Target, an HPt domain-containing protein from Rhodobacterales: MIDWSQVKSLRADVGPEDFDEVVELFLEEVEEVVTRLKQDADVNELENDLHFLKGSAMNLGFSEFSALCQDGELRAAEGRGDEINLSKVVECYAVSKKAFVTDLPQVLH

Starting antibody Fv: VH: QVQLVQSGAEVKKPGASVKVSCKAFGYRFLGSNIHWVRQAPGQGLEWVGWIMPILGQTNYAQKFQGRVTMTRDTSISTAYMELSRLRSDDTAVYYCARARMNKSFLDIWGQGTMVTVSS VL: DIQMTQSPSSVSASVGDRVTIACRASESVNSSLNWYQQRPGKAPQLLIYAASNLASGVPSRFSGSGSGTDFTLTINSLQPEDFATYYCQQGKLDLLTFGGGTKLEIK

Modelled complex:
């Protein structure tokens, strides 16, 4: 679910003193898109939205969420955007965020 | 007010490098991406690439791969574009411009930096 | 790369005229098409985003339409300040491409 090796790499790259702010800002931008997918998705914007979510998820170590967004991005690119289970995408994000926030303090010591 | 302020004009010889700066004011620098767009005299706009200040990740137009490096210093809310192995057809005004991290439109532009490459 | 073709490259018009500028993408960009206005000696300014949304402070005489590959910018009742160069730009998948520009000149 969470690639903690990637999370530690991110923290090393941005520095420990900036990590919390970086994560907060990143989650804010991601949640704006996830909320739009939940409430008022536009089939014509799905490829771009899922592309952004995939890249963001990879950086935060949300490996399962990233894989789901990648599959959705590929379907949207092929004109099969209506086949994407957006509820599953939204749920996967919520579960991933909860696991990340819950376990992060223990993983970083 | 939200603005991007760029470094001053540069005159360079062919084969040299140039580094242009772009300082952000009035918004959270980490929450937006910085794009670089150039315009040769009398010509149209040409996208060079972008940097994500939050992670330092970059994406360059294929034409500039291997010659451009984009960096940032988050402590002073400043982005940089360095273009190497300059040639006369790199003479242009170089703009920085902002897009929200999850958007692809450029809502704030810097004033531009003239880079002249001549022998 | 997605190529953007703008037409016409220039147009001559009078104050009060209606002008339409076309932008064509080499492949679908969905609604990720933006328009910019550039006055001589100035940086470009965002005019329309996501095909049809007016940027903040842009007069209602400007409008955008289209999706996929064919897009238009329309200026109703031209004003003296509208004589400038206009650029379309696609932003699909974080790779931006500009059209060649349309110079709008006073007749």
């Amino acid at each position: 679910m969470i690639d903690w090796s990637q999370v530690k790499s991110l923290r090393a790259d941005v520095g420990p003193e900036d990590f919390d702010e970086v994560v907060e800002l990143f989650l804010e931008e991601v949640e704006e898109v996830v909320t739009r997918l939940k409430q008022d998705a536009d089939v014509n914007e799905l490829e771009n939205d899922l592309h952004f979510l995939k890249g963001s998820a990879m950086n935060l170590g949300f490996s399962e969420f990233s894989a789901l967004c990648q599959d959705g991005e590929l379907r949207a690119a092929e004109g099969r955007g209506d086949e994407i289970n957006l509820s599953k995408v939204v749920e996967c994000y919520a579960v991933s965020k909860k696991a990340f926030v819950t376990d992060l303090p223990q993983v970083l010591h | 007010q939200v603005q991007l302020v760029q470094s001053g004009a540069e005159v360079k010889k062919p084969g040299a490098s140039v580094k242009v700066s772009c300082k952000a004011f009035g918004y959270r620098f980490l929450g937006s991406n910085i794009h670089w767009v150039r315009q040769a005299p009398g010509q149209g706009l040409e996208w060079v690439g972008w940097i994500m200040p939050i992670l330092g990740q970059t994406n360059y137009a294929q034409k500039f791969q291997g010659r451009v490096t984009m960096t940032r210093d988050t402590s002073i809310s400043t982005a940089y574009m360095e273009l190497s192995r300059l040639r006369s057809d790199d003479t242009a005004v170089y703009y920085c411009a902002r897009a929200r991290m999850n958007k692809s439109f450029l809502d704030i532009w810097g004033q531009g930096t003239m880079v002249t490459v001549s022998s | 790369d997605i190529q953007m073709t703008q037409s016409p490259s220039s147009v001559s018009a009078s104050v009060g005229d209606r002008v339409t500028i076309a932008c064509r993408a080499s492949e679908s960009v969905n609604s990720s098409l933006n328009w910019y206005q550039q006055r001589p000696g100035k940086a470009p300014q965002l005019l329309i985003y996501a095909a049809s949304n007016l940027a903040s402070g842009v007069p209602s005489r400007f409008s955008g339409s289209g999706s996929g590959t064919d897009f238009t910018l329309t200026i109703n009742s031209l004003q003296p300040e509208d004589f400038a160069t206009y650029y379309c730009q696609q932003g699909k998948l974080d790779l931006l491409t500009f059209g060649g520009g349309t110079k709008l000149e006073i007749k």

The site is mostly helical. On the target, V22, L25, F26, V33 and F52 provide a hydrophobic surface next to an acidic stretch of E28, E29 and E32, with R36 nearby. The heavy chain (HC) covers this region, while the light chain (LC) faces a more polar one around target N44, E45, E47, N48 and H51.

Binder residues carry an HC or LC label and are numbered sequentially along each chain, without an antibody numbering scheme. Unlabelled residues belong to the target. Nothing here is measured: the structures and all effects on binding come from a model's predictions. Each variant is compared with the reference, the best design so far, which is initially the starting Fv.

HC M101I puts a branched side chain into CDR-H3, where the methionine lies against target F26, E29 and F52. The swap is disfavored by the calculation. Isoleucine keeps the phenylalanines but loses E29, and neighboring HC R100 loses its salt bridge to E32. The shorter, stiffer side chain probably fits this surface less well.

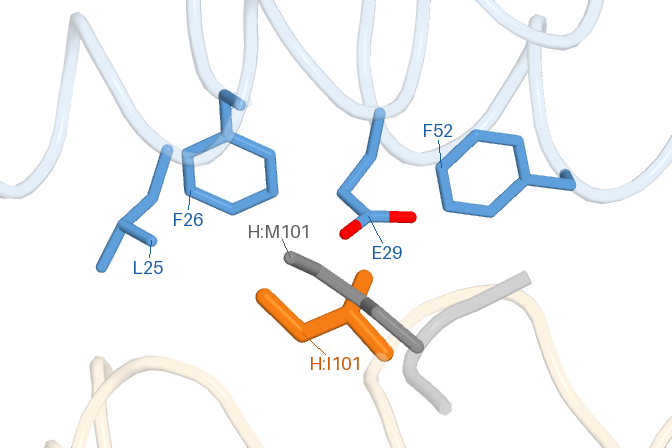
HC M101I, with the old side chain in gray, the new one in orange, and target L25, F26, E29 and F52 in blue. Throughout, dashed lines are the polar contacts of just the one model drawn; the discussion ignores those that don't recur across predictions.

LC N30L replaces a CDR-L1 asparagine that rests against target N44. Predicted binding is essentially unchanged. Leucine makes the same contact, which suggests that the amide is not needed for it.

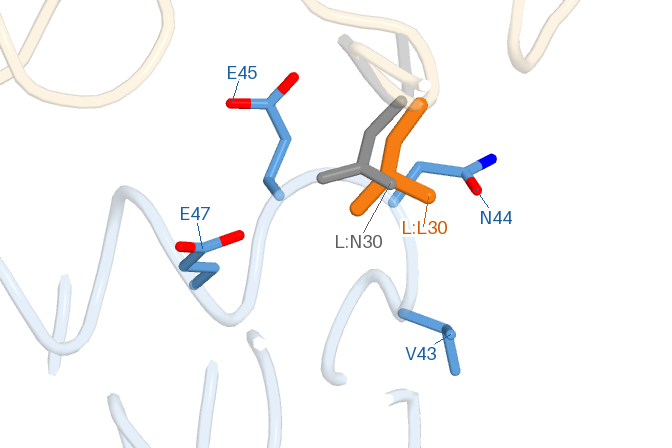
LC N30L with target V43, N44, E45 and E47.

HC M101F tries an aromatic ring in place of the methionine touching F26, E29 and F52. It is predicted to impair binding. The ring keeps E29 and F52 but loses F26, and HC L30 comes away from L25. A rigid ring may be unable to follow the surface as a flexible methionine does.

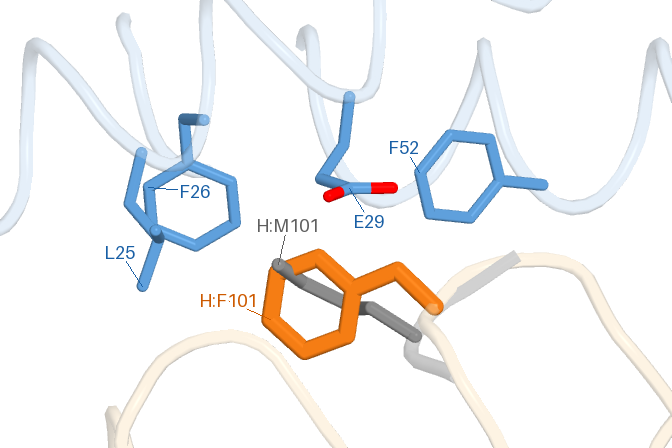
HC M101F with target L25, F26, E29 and F52.

HC M101Y offers the same F26, E29 and F52 patch a ring with a hydroxyl. The calculation disfavors it. Tyrosine also misses F26, and HC R100 loses its salt bridges to E29 and E32. Every replacement here gives up a direct contact and disturbs another residue, so shape seems to matter beyond simple hydrophobicity.

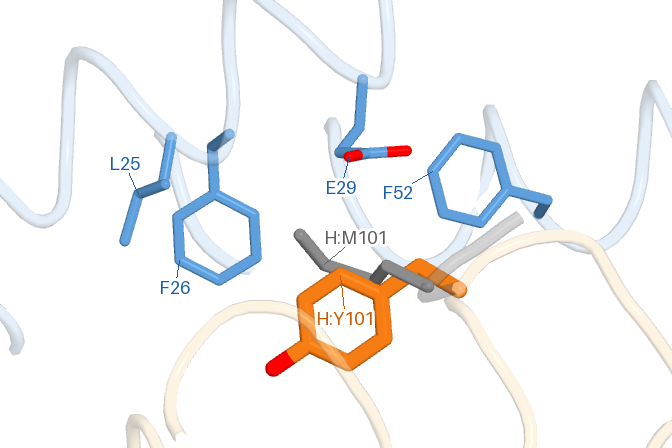
HC M101Y beside target L25, F26, E29 and F52.

LC N30Y places a much larger residue where the asparagine meets N44. The calculation rates it about level with the reference. Tyrosine keeps N44 and adds a hydrogen bond to the backbone of A76, but the added bond brings no clear predicted benefit, and the asparagine stays.

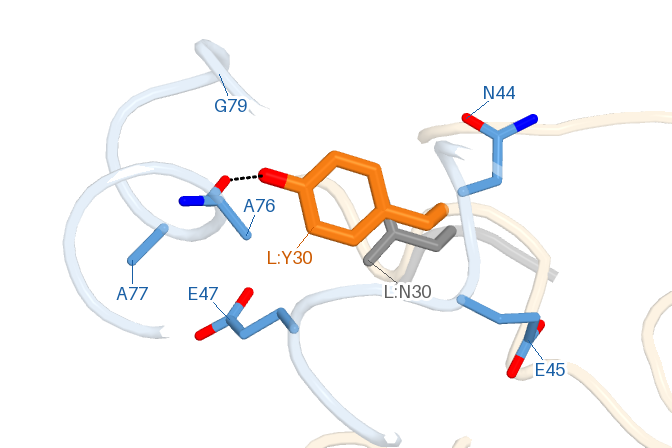
LC N30Y with target N44, E45, E47, A76, A77 and G79.

HC R100Y removes the CDR-H3 arginine that forms salt bridges with E29 and E32. This variant is predicted to impair binding. Tyrosine finds no lasting contact with the target. The likely cost is the loss of a long, positively charged side chain that complements the glutamates.

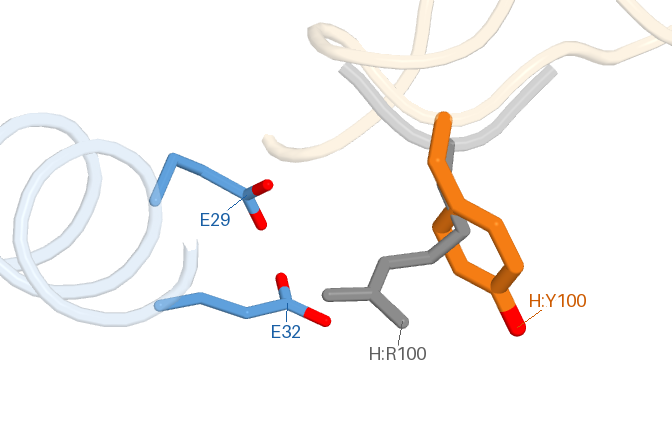
HC R100Y with target E29 and E32.

LC N30H sets an imidazole where the asparagine leans on N44. The predicted effect is neutral, and histidine touches N44 as well. With leucine, tyrosine and histidine all comparable to asparagine, this position looks tolerant. The reference is still the starting Fv.

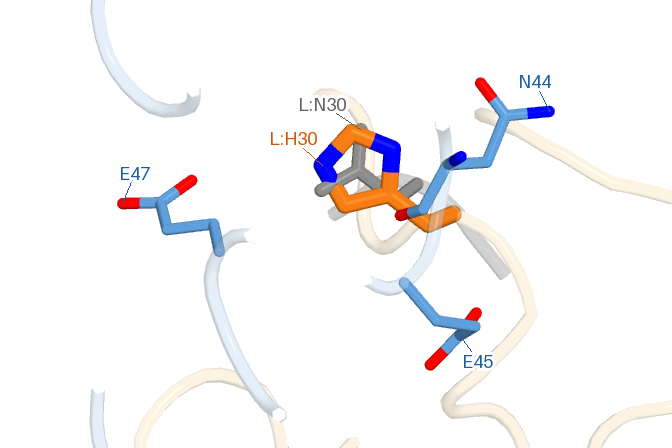
LC N30H near target N44, E45 and E47.

LC D94N neutralizes a CDR-L3 aspartate that hydrogen bonds to target H51. The swap is favored by the calculation and enters the reference. In this model the asparagine has no persistent target contact, so the contacts do not explain the gain. One possibility is that shedding a negative charge helps against an acidic target surface.

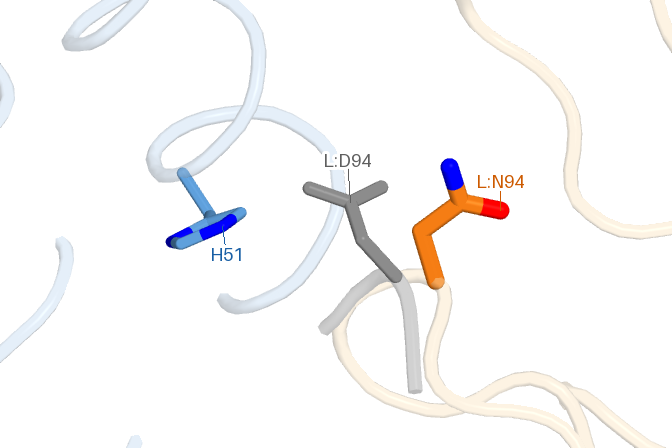
LC D94N with target H51.

HC K103D reverses the charge of a CDR-H3 lysine lying close to the likewise positive R36. It is predicted to impair binding. Aspartate forms no stable pair with R36, and adjacent HC N102 loses its hydrogen bonds to E32 and to the side chain and backbone of E29. A carboxylate so near these glutamates may unsettle the loop, outweighing any relief of repulsion from R36.

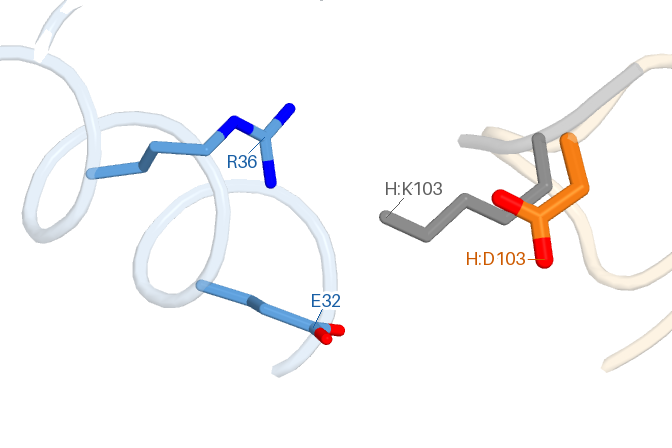
HC K103D with target E32 and R36.

HC P53A changes a CDR-H2 proline that makes no sustained contact with the target. It is predicted to improve binding, and the reference becomes LC D94N + HC P53A. Alanine does not engage the target either, so the effect is presumably indirect. Releasing the proline's backbone constraint might help HC I54 and HC L55 settle onto the hydrophobic surface.

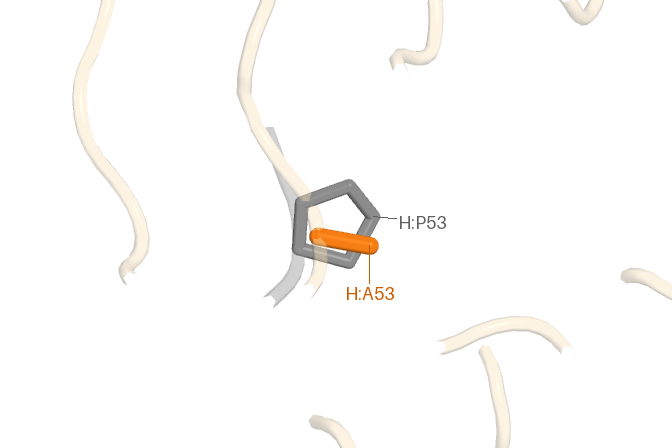
HC P53A, with no target residue near enough to be drawn.

LC K92T shortens and neutralizes the CDR-L3 lysine that pairs with E47. The calculation disfavors the swap. Threonine only grazes N48, the salt bridge is gone, and HC L55 loses contact with N59. Threonine probably lacks both the reach and the charge to engage E47.

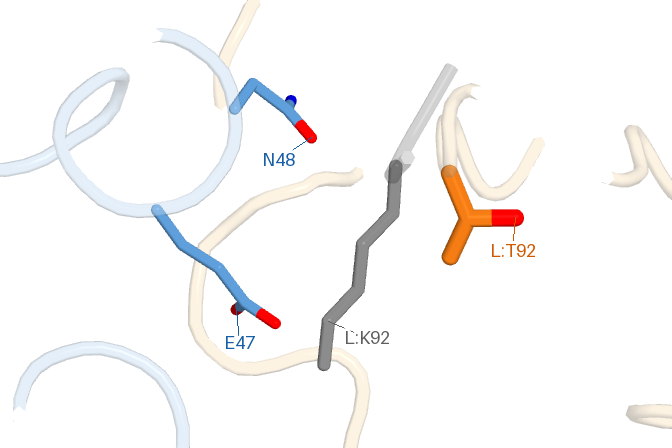
LC K92T with target E47 and N48.

HC R100I puts a branched hydrophobic residue in place of the arginine bridging E29 and E32. It is disfavored by the calculation. Isoleucine makes only glancing contact with E29. As with tyrosine, an uncharged side chain appears to be a poor partner for these carboxylates.

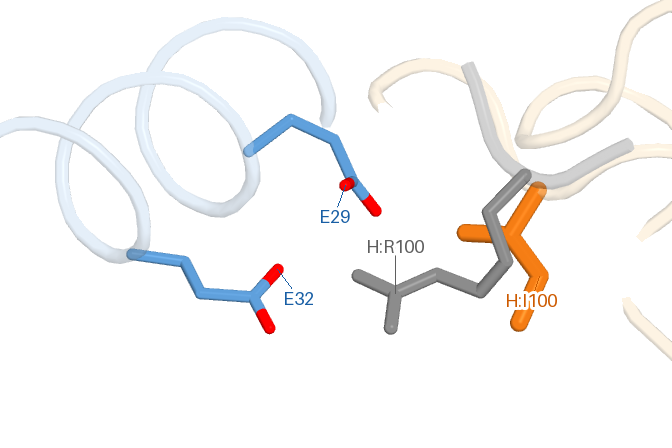
HC R100I beside target E29 and E32.

HC G31M adds a side chain in CDR-H1, where glycine just brushes L25 and E29. The swap is predicted to impair binding. Methionine makes fuller contact with both residues, so the contacts alone do not account for the result. The loop may need glycine's backbone freedom, or the added bulk may crowd the area around E29.

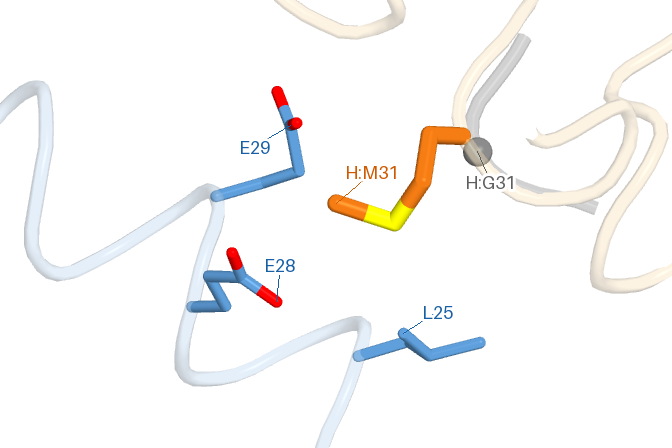
HC G31M with target L25, E28 and E29.

HC I54L moves the branch point of a CDR-H2 side chain nestled against V22, L25 and F26. Predicted binding stays about the same, and isoleucine is retained. Leucine reaches the same residues, suggesting that either aliphatic shape suits this patch.

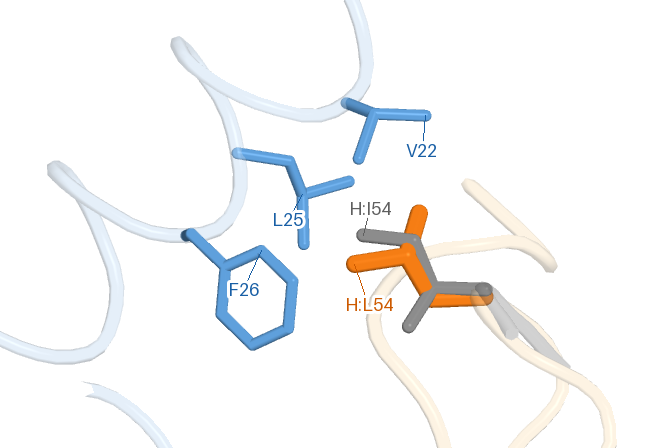
HC I54L with target V22, L25 and F26.

HC I54D brings a carboxylate to where the isoleucine covers V22, L25 and F26. The calculation strongly disfavors it. Aspartate still touches V22 and F26 but loses L25. HC M52 picks up a contact with F26, while HC N102 loses its hydrogen bond to the E29 backbone. The likely penalty comes from stripping water off a charge and holding it against nonpolar side chains.

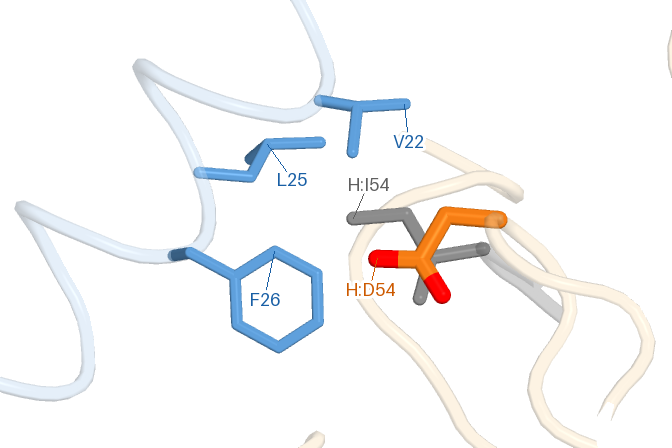
HC I54D beside target V22, L25 and F26.

HC N102R replaces a CDR-H3 asparagine that hydrogen bonds to E29, its backbone and E32, while resting against V33 and F52. It is predicted to impair binding severely. Arginine keeps the nonpolar contacts and forms salt bridges with E29 and E32, but the asparagine's hydrogen bonds disappear. The new charge also sits close to R36, and HC R100 loses its bridge to E32. Arginine probably competes with its neighbor in a space better suited to a compact amide.

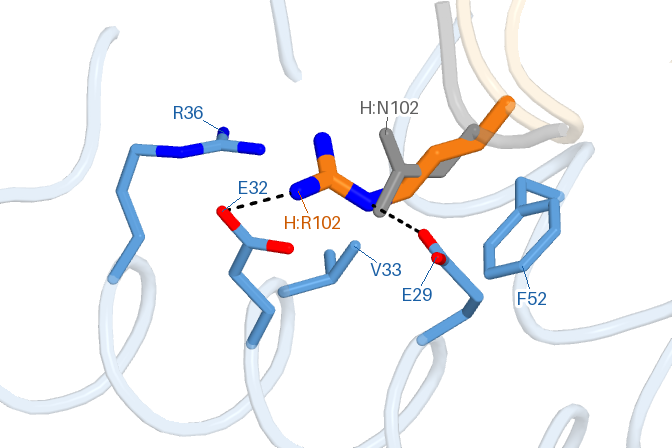
HC N102R with target E29, E32, V33, R36 and F52.

HC R100Y comes up again, now on the LC D94N + HC P53A reference, where the arginine still pairs with E29 and E32. Here it is strongly disfavored by the calculation. Tyrosine only skims L25 and E29, HC I54 loses L25, and HC L55 loses F26 and N59. New contacts appear between HC L30 and D18, HC K103 and E32, and the LC S31 backbone and E45, but they do not compensate. The spread of changes suggests that the arginine helps position the whole Fv.

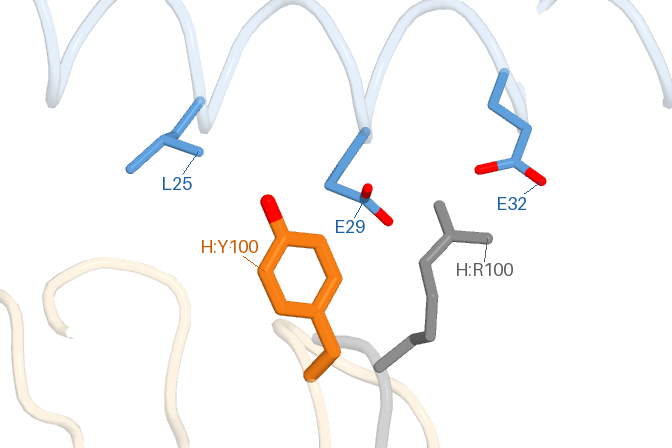
HC R100Y with target L25, E29 and E32.

HC A99Q lengthens a CDR-H3 alanine that has no regular contact with the target. The calculation favors it, and it joins the reference. Glutamine makes no lasting target contact itself, but further along the loop HC N102 now lies against E29, HC K103 forms a salt bridge with E32, and HC S104 meets N48. In exchange, HC N102 loses its hydrogen bond to E32, HC L55 leaves N59, and LC N30 leaves N44. A plausible reading is that glutamine changes how CDR-H3 is presented.

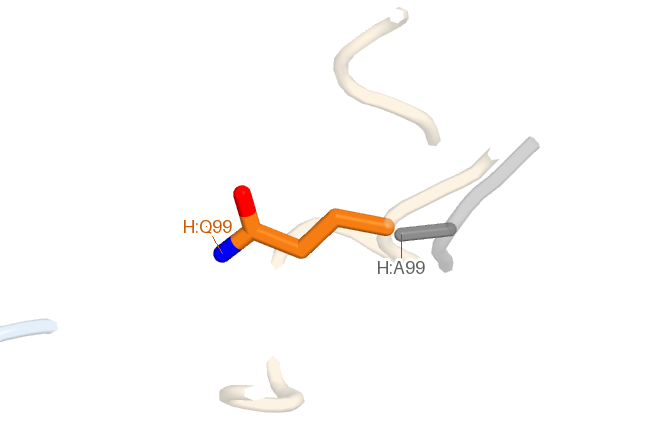
HC A99Q, with no target residue close enough to appear.

The best design overall is LC D94N + HC P53A + HC A99Q. The calculation strongly favors it over the start and models its interface with confidence.

Its sequence: VH: QVQLVQSGAEVKKPGASVKVSCKAFGYRFLGSNIHWVRQAPGQGLEWVGWIMAILGQTNYAQKFQGRVTMTRDTSISTAYMELSRLRSDDTAVYYCARQRMNKSFLDIWGQGTMVTVSS VL: DIQMTQSPSSVSASVGDRVTIACRASESVNSSLNWYQQRPGKAPQLLIYAASNLASGVPSRFSGSGSGTDFTLTINSLQPEDFATYYCQQGKLNLLTFGGGTKLEIK

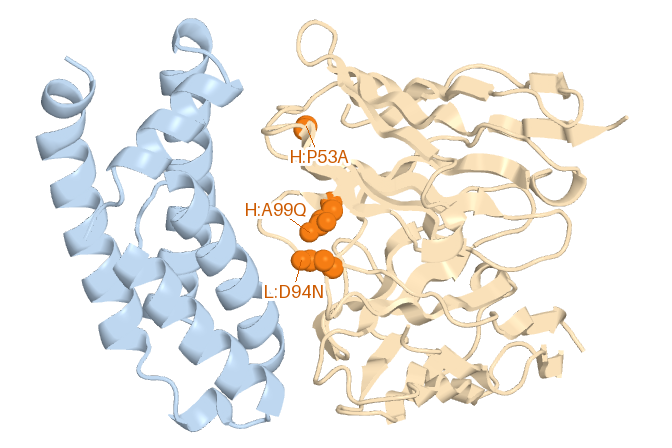
The whole final complex, with the target in pale blue, the binder in pale orange, and the side chains that differ from the start as orange spheres.

Against this target, the predictions favor a CDR-H3 that matches the acidic stretch in both charge and shape. That means arginine at HC 100 for E29 and E32, flexible methionine at HC 101 across F26, E29 and F52, and compact asparagine at HC 102 to hydrogen bond with E29. Lysine is preferred to aspartate at HC 103, despite nearby R36. The V22, L25 and F26 patch calls for an aliphatic residue at HC 54, either isoleucine or leucine, with HC L55 and HC R28 contacting its F26 and L25, respectively.

On the light chain, the predictions favor lysine at LC 92 beside E47, although the final model shows plain contact there instead of a salt bridge. They prefer asparagine to aspartate at LC 94, which hydrogen bonds to H51 in that model, while LC 30 accepts varied side chains. Away from direct contact, alanine at HC 53 and glutamine at HC 99 are favored, probably through their effect on loop shape.

The swaps to avoid, by these predictions, are those that remove the positive charge at HC 100 or LC 92, put an acid at HC 54 or HC 103, place a branched or aromatic residue at HC 101, or add a long side chain at HC 31 or HC 102.